Student: The target is a PepSY domain-containing protein from Alphaproteobacteria.

Target sequence: MGAAALAIAGVAIAQNHEANENRIIGKHSERDIPLAQVPEAAMNAARAQLASISKAEQVTRKADGSTLYEIKGKNSDGKTIELFVTPEGQVLGRE

Starting minibinder: SPPLSPPQRRRTSARRTRTDDRIDRLEAYAAKNPKNKRIQARADREIRRLFGIFGVLNAMLAA

This is the structural model for those sequences.
């Protein structure tokens, strides 16, 4: 397994993550935001799922311009989790 | 509500683990069938229900 094969595997892994995100929330763009900018309902929903929260991104879905939040943290087992949450606090998925 | 007894805490923790695993399995099933809209809609409904249960179990275990 040479250096070129490792680079190809890394691209395939990144493409699989993007494809899974697109399956959950559709095509989208995102930007980092301070946790303080996340609506309280979304933060409350994230706290119900995660033992700790480390960062958030604002997601804009391309199909209709709607807003979601991608909230990253760790579960109680210490596993890194990304949640996709509506402004109203509905969890749509995780990875 | 009164705090969980040690046996109740063990049972609640086990239920949280099973709920967590079921969410993972449903997400994996949905990921394997990305173009099947019926599978996506059914998985979405069940996953949302399971997130509700997972949140309650987390709250019980945090108390």
């Amino acid at each position: 397994m040479g250096a070129a094969a490792l680079a190809i595997a890394g691209v395939a892994i990144a493409q699989n993550h993007e494809a899974n995100e697109n399956r959950i929330i559709g095509k989208h763009s995102e930007r980092d935001i301070p946790l303080a900018q996340v609506p309280e309902a979304a933060m409350n929903a994230a706290r119900a799922q995660l033992a700790s929260i480390s960062k958030a991104e604002q997601v804009t879905r391309k199909a209709d311009g709607s807003t979601l939040y991608e909230i990253k943290g760790k579960n109680s087992d210490g596993k890194t989790i990304e949640l996709f949450v509506t402004p109203e606090g509905q969890v749509l998925g995780r990875e | 509500s009164p705090p969980l007894s040690p046996p109740q805490r063990r049972r609640t923790s086990a239920r949280r683990t099973r709920t967590d695993d079921r969410i993972d399995r449903l997400e994996a099933y949905a990921a394997k069938n990305p173009k099947n809209k019926r599978i996506q809609a059914r998985a979405d409904r069940e996953i949302r229900r399971l997130f509700g249960i997972f949140g309650v179990l987390n709250a019980m275990l945090a108390a």

Tutor: Every structure and every effect on binding here is computed, not measured.

Student: In the first round, what's the likely effect of Q40E/F54L in the binder?

Tutor: A predicted gain in binding. Both swaps are in helix 2. Q40 hydrogen-bonds to the target's R23 and rests against it, while E40 only grazes it. F54 lies against the target's Q49, while the smaller L54 just brushes that residue and the target's R94. Elsewhere, binder R48 picks up target L92, and binder I23 loses target R94. These contacts don't readily explain the gain, and neither swap can take the credit alone. Both enter the working design.

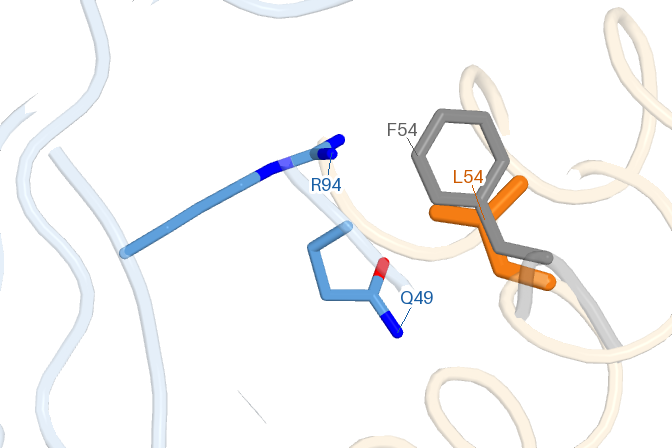
F54L beside target Q49 and R94, with the old side chain in gray, the new one in orange and target residues in blue. Dashes in these pictures mark polar contacts in a single prediction; a bond that most other predictions lack is treated as absent in the text.

Student: My claim is that R48G/G55N makes a better binder than the working design. Agree or disagree?

Tutor: Disagree; it's predicted to bind far worse. In helix 2, R48 leans on the target's Q90 and L92, and G55 skims the target's A48 and Q49. The variant can't be placed reliably on the target. Glycine at 48 removes a side chain and may loosen the helix, but either swap could be responsible.

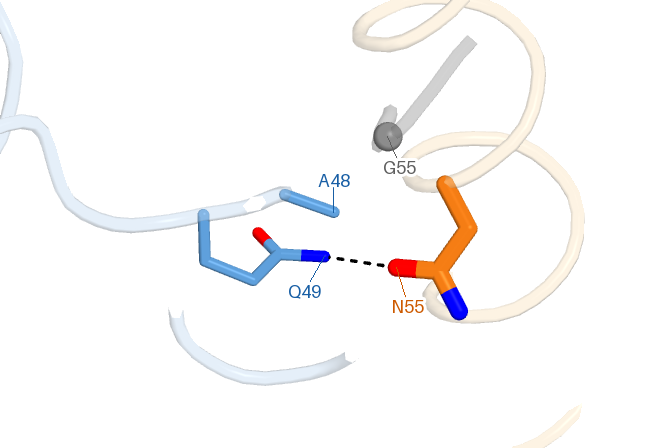
G55N with target A48 and Q49.

Student: If E27Q goes into the binder, is the complex more or less stable?

Tutor: Much more stable, by prediction. E27, in helix 1, forms a salt bridge with the target's R23. Q27 instead hydrogen-bonds to the backbone of the target's R94, while binder R48 slips off target L92. Glutamine has glutamate's reach but is neutral and can donate hydrogen bonds, which may suit this spot better. The working design takes E27Q.

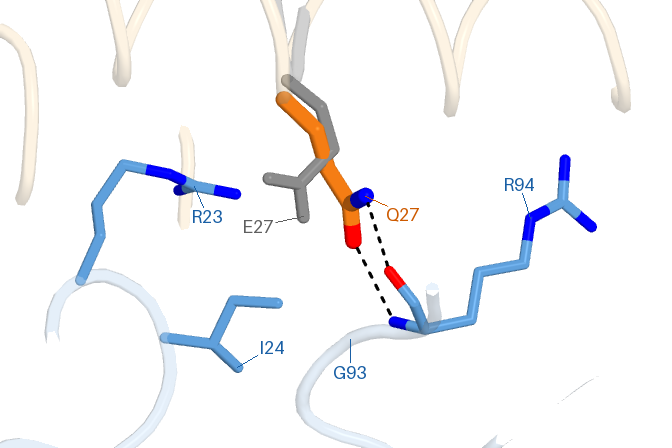
E27Q among target R23, I24, G93 and R94.

Student: Would binding suffer with F51L/G55D?

Tutor: Yes, it's expected to suffer badly. F51, in helix 2, nestles against the target's Q49, V91, G93 and R94 and makes a backbone hydrogen bond to that Q49. The swaps remove its ring and put a charge near the target's A48 and Q49, and no dependable binding arrangement emerges. This round can't separate the two effects.

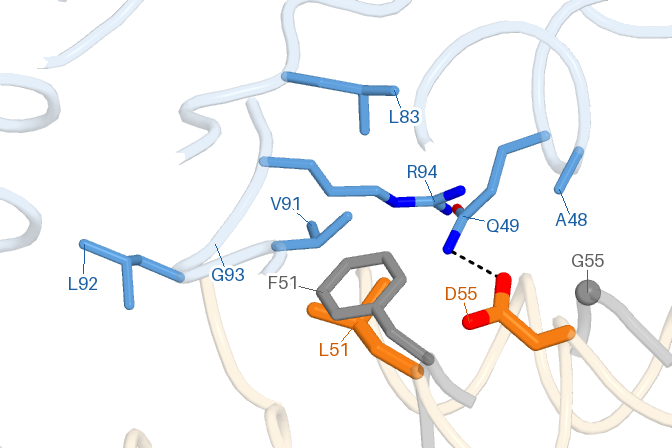
F51L/G55D with target residues including A48, Q49, V91, G93 and R94.

Student: Does I23M/R48K weaken the interaction?

Tutor: No, the modelled interaction is essentially unaffected. In helix 1, M23 rests on the target's R94 as I23 does in the working design, so one hydrophobic side chain seems able to replace the other. K48 has a lighter touch on the target's Q90 than R48. Binder A31 gains contact with target A19 and N20, but binder D20 comes close to target D77, another negative charge. These changes may offset each other, and neither swap is kept.

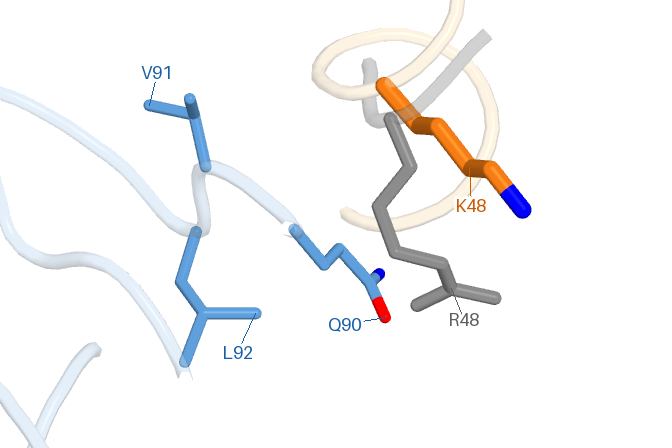
R48K beside target Q90, V91 and L92.

Student: What should I expect from F51L/N58L?

Tutor: A large loss in predicted binding. L51 still meets the target's V91, G93 and R94, but loses both the packing and the backbone hydrogen bond with target Q49. Farther along helix 2, N58 hydrogen-bonds to the backbone of the target's A48. Leucine's side chain can't do that, and L58 settles against target Q49. Binder R48 also leaves target Q90. New salt bridges, from binder R16 to target D77 and binder D24 to target K79, apparently don't compensate.

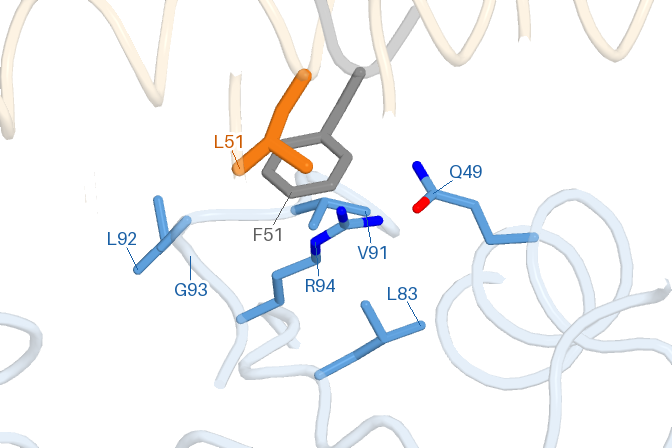
F51L among target Q49, L83, V91, L92, G93 and R94.

Student: Suppose I say Q27N improves on the working design. Do you agree?

Tutor: No, its computed binding is worse. N27 keeps the hydrogen bond to the backbone of the target's R94, so the contacts offer no clear cause. Asparagine has the same amide on a chain one carbon shorter, and may reach its partner with poorer geometry. Q27 stays.

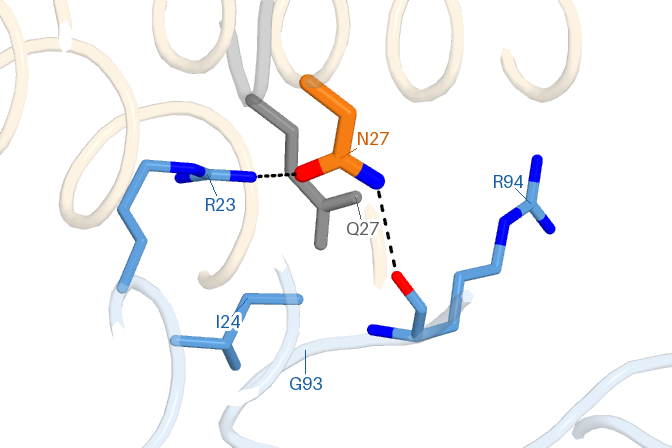
Q27N with target R23, I24, G93 and R94.

Student: Would G55T make the complex more or less stable?

Tutor: About equally stable, as modelled. G55 hardly reaches the target's A48 and Q49, whereas T55 sits against the first and hydrogen-bonds to the second. There seems to be room for a small side chain, though threonine's poor fit to helices may cancel what the contacts offer. The working design keeps G55.

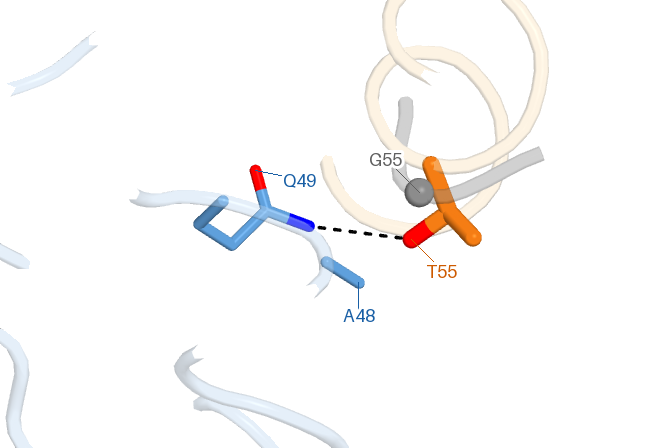
G55T beside target A48 and Q49.

Student: If the swaps are R16Y/L54S, does binding suffer?

Tutor: Yes, predicted binding falls sharply. R16, in helix 1, only brushes the target's S76, while Y16 lies against the target's N75 and hydrogen-bonds to it. S54 adds a hydrogen bond to target Q49. Binder D20 and D24 gain salt bridges to target K79, and binder N58 bonds to target S76. The added contacts don't explain the loss. Polar groups must shed water to pair up, so new bonds need not bring a net benefit.

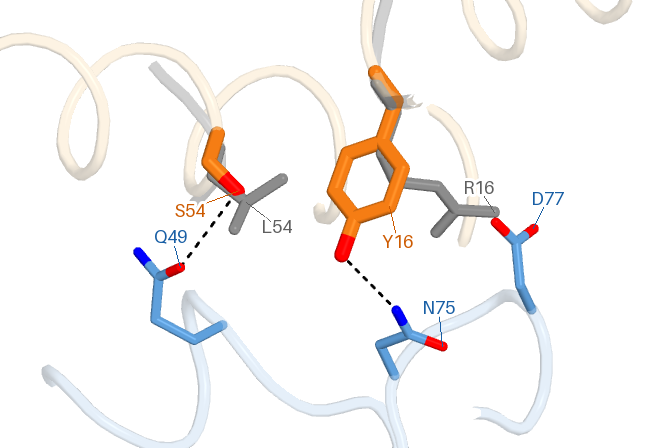
R16Y/L54S with target Q49, N75 and D77, the old binder laid onto the new pose.

Student: Does I23D loosen the binder's hold on the target?

Tutor: Yes, the prediction is much weaker binding. I23 lies against the target's R94, and with D23 the binder's position becomes uncertain. An acid near arginine might look attractive, but isoleucine probably covers the arginine's hydrocarbon stem. Aspartate would give that up and crowd more negative charge beside the binder's D20 and D24.

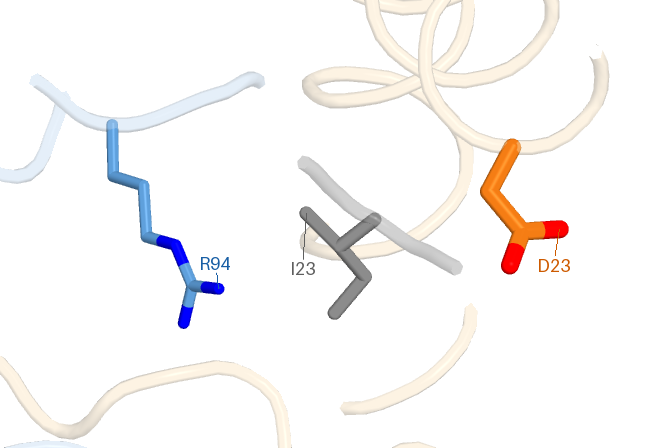
I23D beside target R94, the variant laid onto the earlier design's pose.

Student: What's the likely effect of I47Y/L54Y?

Tutor: Weaker binding is predicted. In helix 2, I47 grazes the target's L92, and Y47 makes only glancing contact with that residue and the target's R23. Y54 presses on target Q49 more fully than L54 does. The contacts show no obvious fault, though two bulky rings may be awkward to accommodate. Neither is kept.

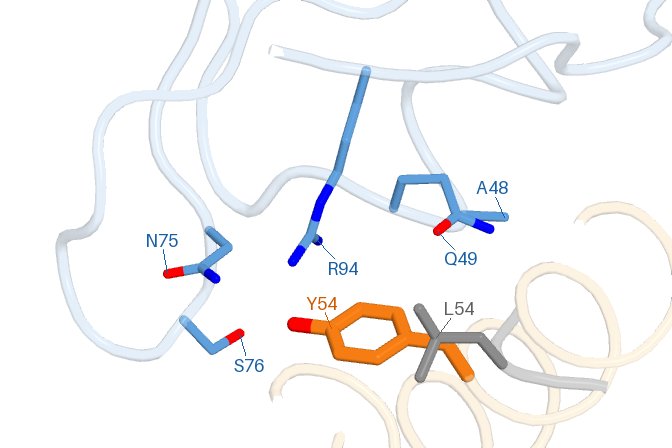
L54Y with target A48, Q49, N75, S76 and R94.

Student: This round's claim is that R48I beats the working design. Agree or disagree?

Tutor: Disagree; it's computed to be about equal. R48 rests on the target's Q90, and I48 keeps that contact while reaching the target's L92. This suggests that position 48 supplies packing and doesn't need a positive charge. The working design is unchanged.

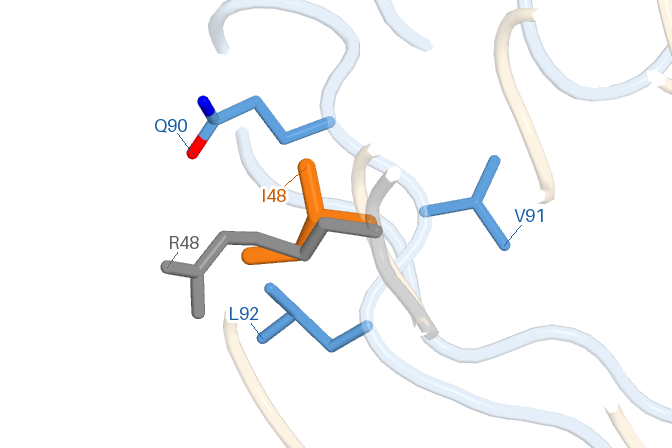
R48I beside target Q90, V91 and L92.

Student: With E40Q/R48K, is the complex more or less stable?

Tutor: More stable, the prediction says. Restoring Q40 turns a faint contact with the target's R23 into close packing. K48 lies on the target's Q90 as R48 does, and binder A31 gains contact with target A19. A neutral amide may sit better here, since the binder already has an acid nearby in D44, but neither swap is tested alone. Both join the working design.

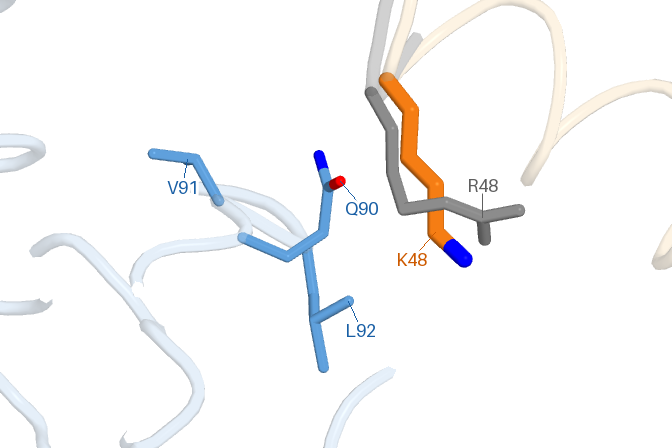
R48K with target Q90, V91 and L92.

Student: Would F51H hurt binding?

Tutor: Yes, modelled binding drops steeply. H51 keeps the backbone hydrogen bond to the target's Q49 and still meets the target's V91 and G93, but no longer packs against target Q49 or R94. The binder shifts, and its D24 gains a salt bridge to target K79. This lone swap points to position 51 itself, where a smaller, more polar ring probably can't replace phenylalanine's broad hydrophobic face.

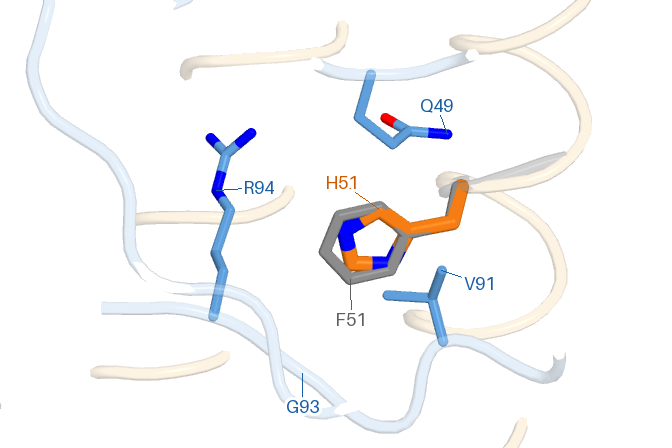
F51H with target Q49, V91, G93 and R94, the old binder laid onto the new pose.

Student: Does Q27E/A30M weaken the interaction?

Tutor: Yes, it's predicted to weaken greatly. Q27 rests on the target's N20 and bonds to the backbone of target R94, whereas E27 merely skims target R23, G93 and R94. A30, in helix 1, fits against the target's R23, but the longer M30 scarcely meets it. That arginine also loses its packing with binder Q40 and its salt bridge with binder D44, and binder A31 leaves target A19. The loss agrees with the earlier preference for Q27, although methionine may contribute.

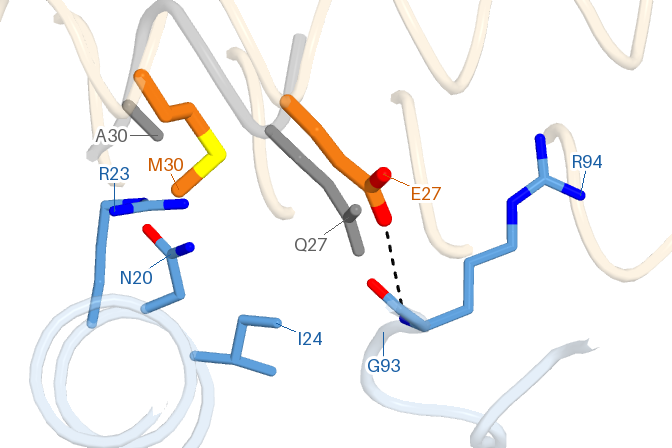
Q27E/A30M among target N20, R23, I24, G93 and R94.

Student: What is F51L/N58L likely to do in the current working design?

Tutor: Again, a large predicted loss. The swaps remove F51's ring from the patch around the target's V91, and N58's amide from beside the backbone of the target's A48. This time no trustworthy pose emerges, so the changes at binder positions 40 and 48 don't rescue the pair.

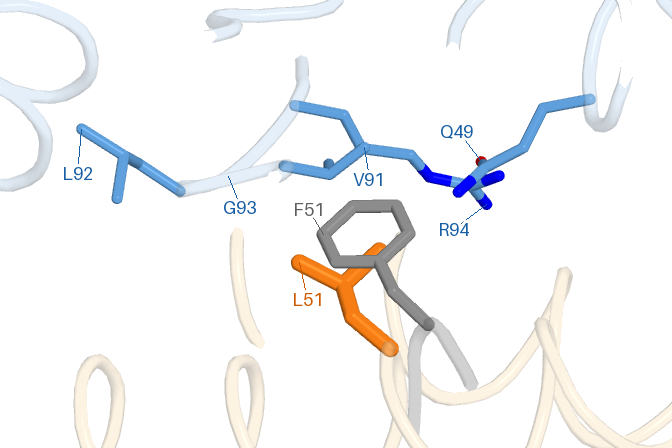
F51L with target Q49, V91, L92, G93 and R94.

Student: Which design comes out best overall?

Tutor: The one carrying E27Q/R48K/F54L, with position 40 back at glutamine. Its interface is modelled with confidence, and it's predicted to bind far better than the start.

Final sequence: SPPLSPPQRRRTSARRTRTDDRIDRLQAYAAKNPKNKRIQARADREIKRLFGILGVLNAMLAA

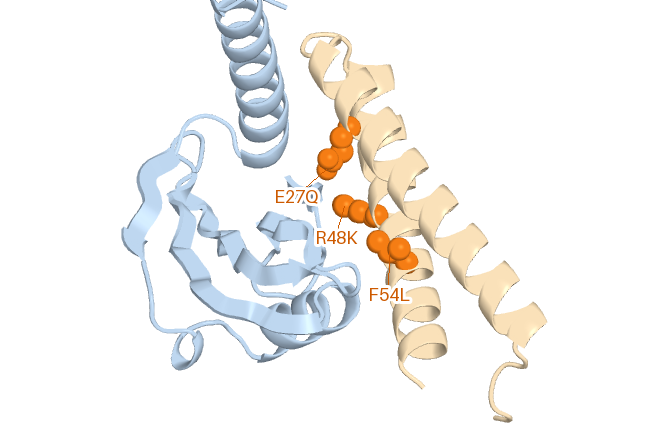
The final complex, with the target in pale blue, the binder in pale orange and side chains that differ from the start as orange spheres.

Student: So what does this target want from a binder?

Tutor: The predictions favor phenylalanine at binder position 51, against the target's Q49, V91, G93 and R94, and glutamine at 27, reaching that arginine's backbone. They also favor a hydrophobic residue at binder position 23.

In the best design, binder D20 and D24 form salt bridges with target R94, while binder A30, Q40 and D44 surround target R23. Binder R16 hydrogen-bonds to target S76, and binder N58 to the backbone of target A48, though none of these is tested alone. Binder position 48 accepts lysine, arginine or isoleucine, 55 accepts glycine or threonine, and leucine at 54 has support only from paired swaps.

The predictions argue against histidine at 51, an acid at 23 or 27, and a shorter amide at 27. Leucine at 51 or 58, glycine at 48 and methionine at 30 also deserve caution, though each appears only alongside another swap.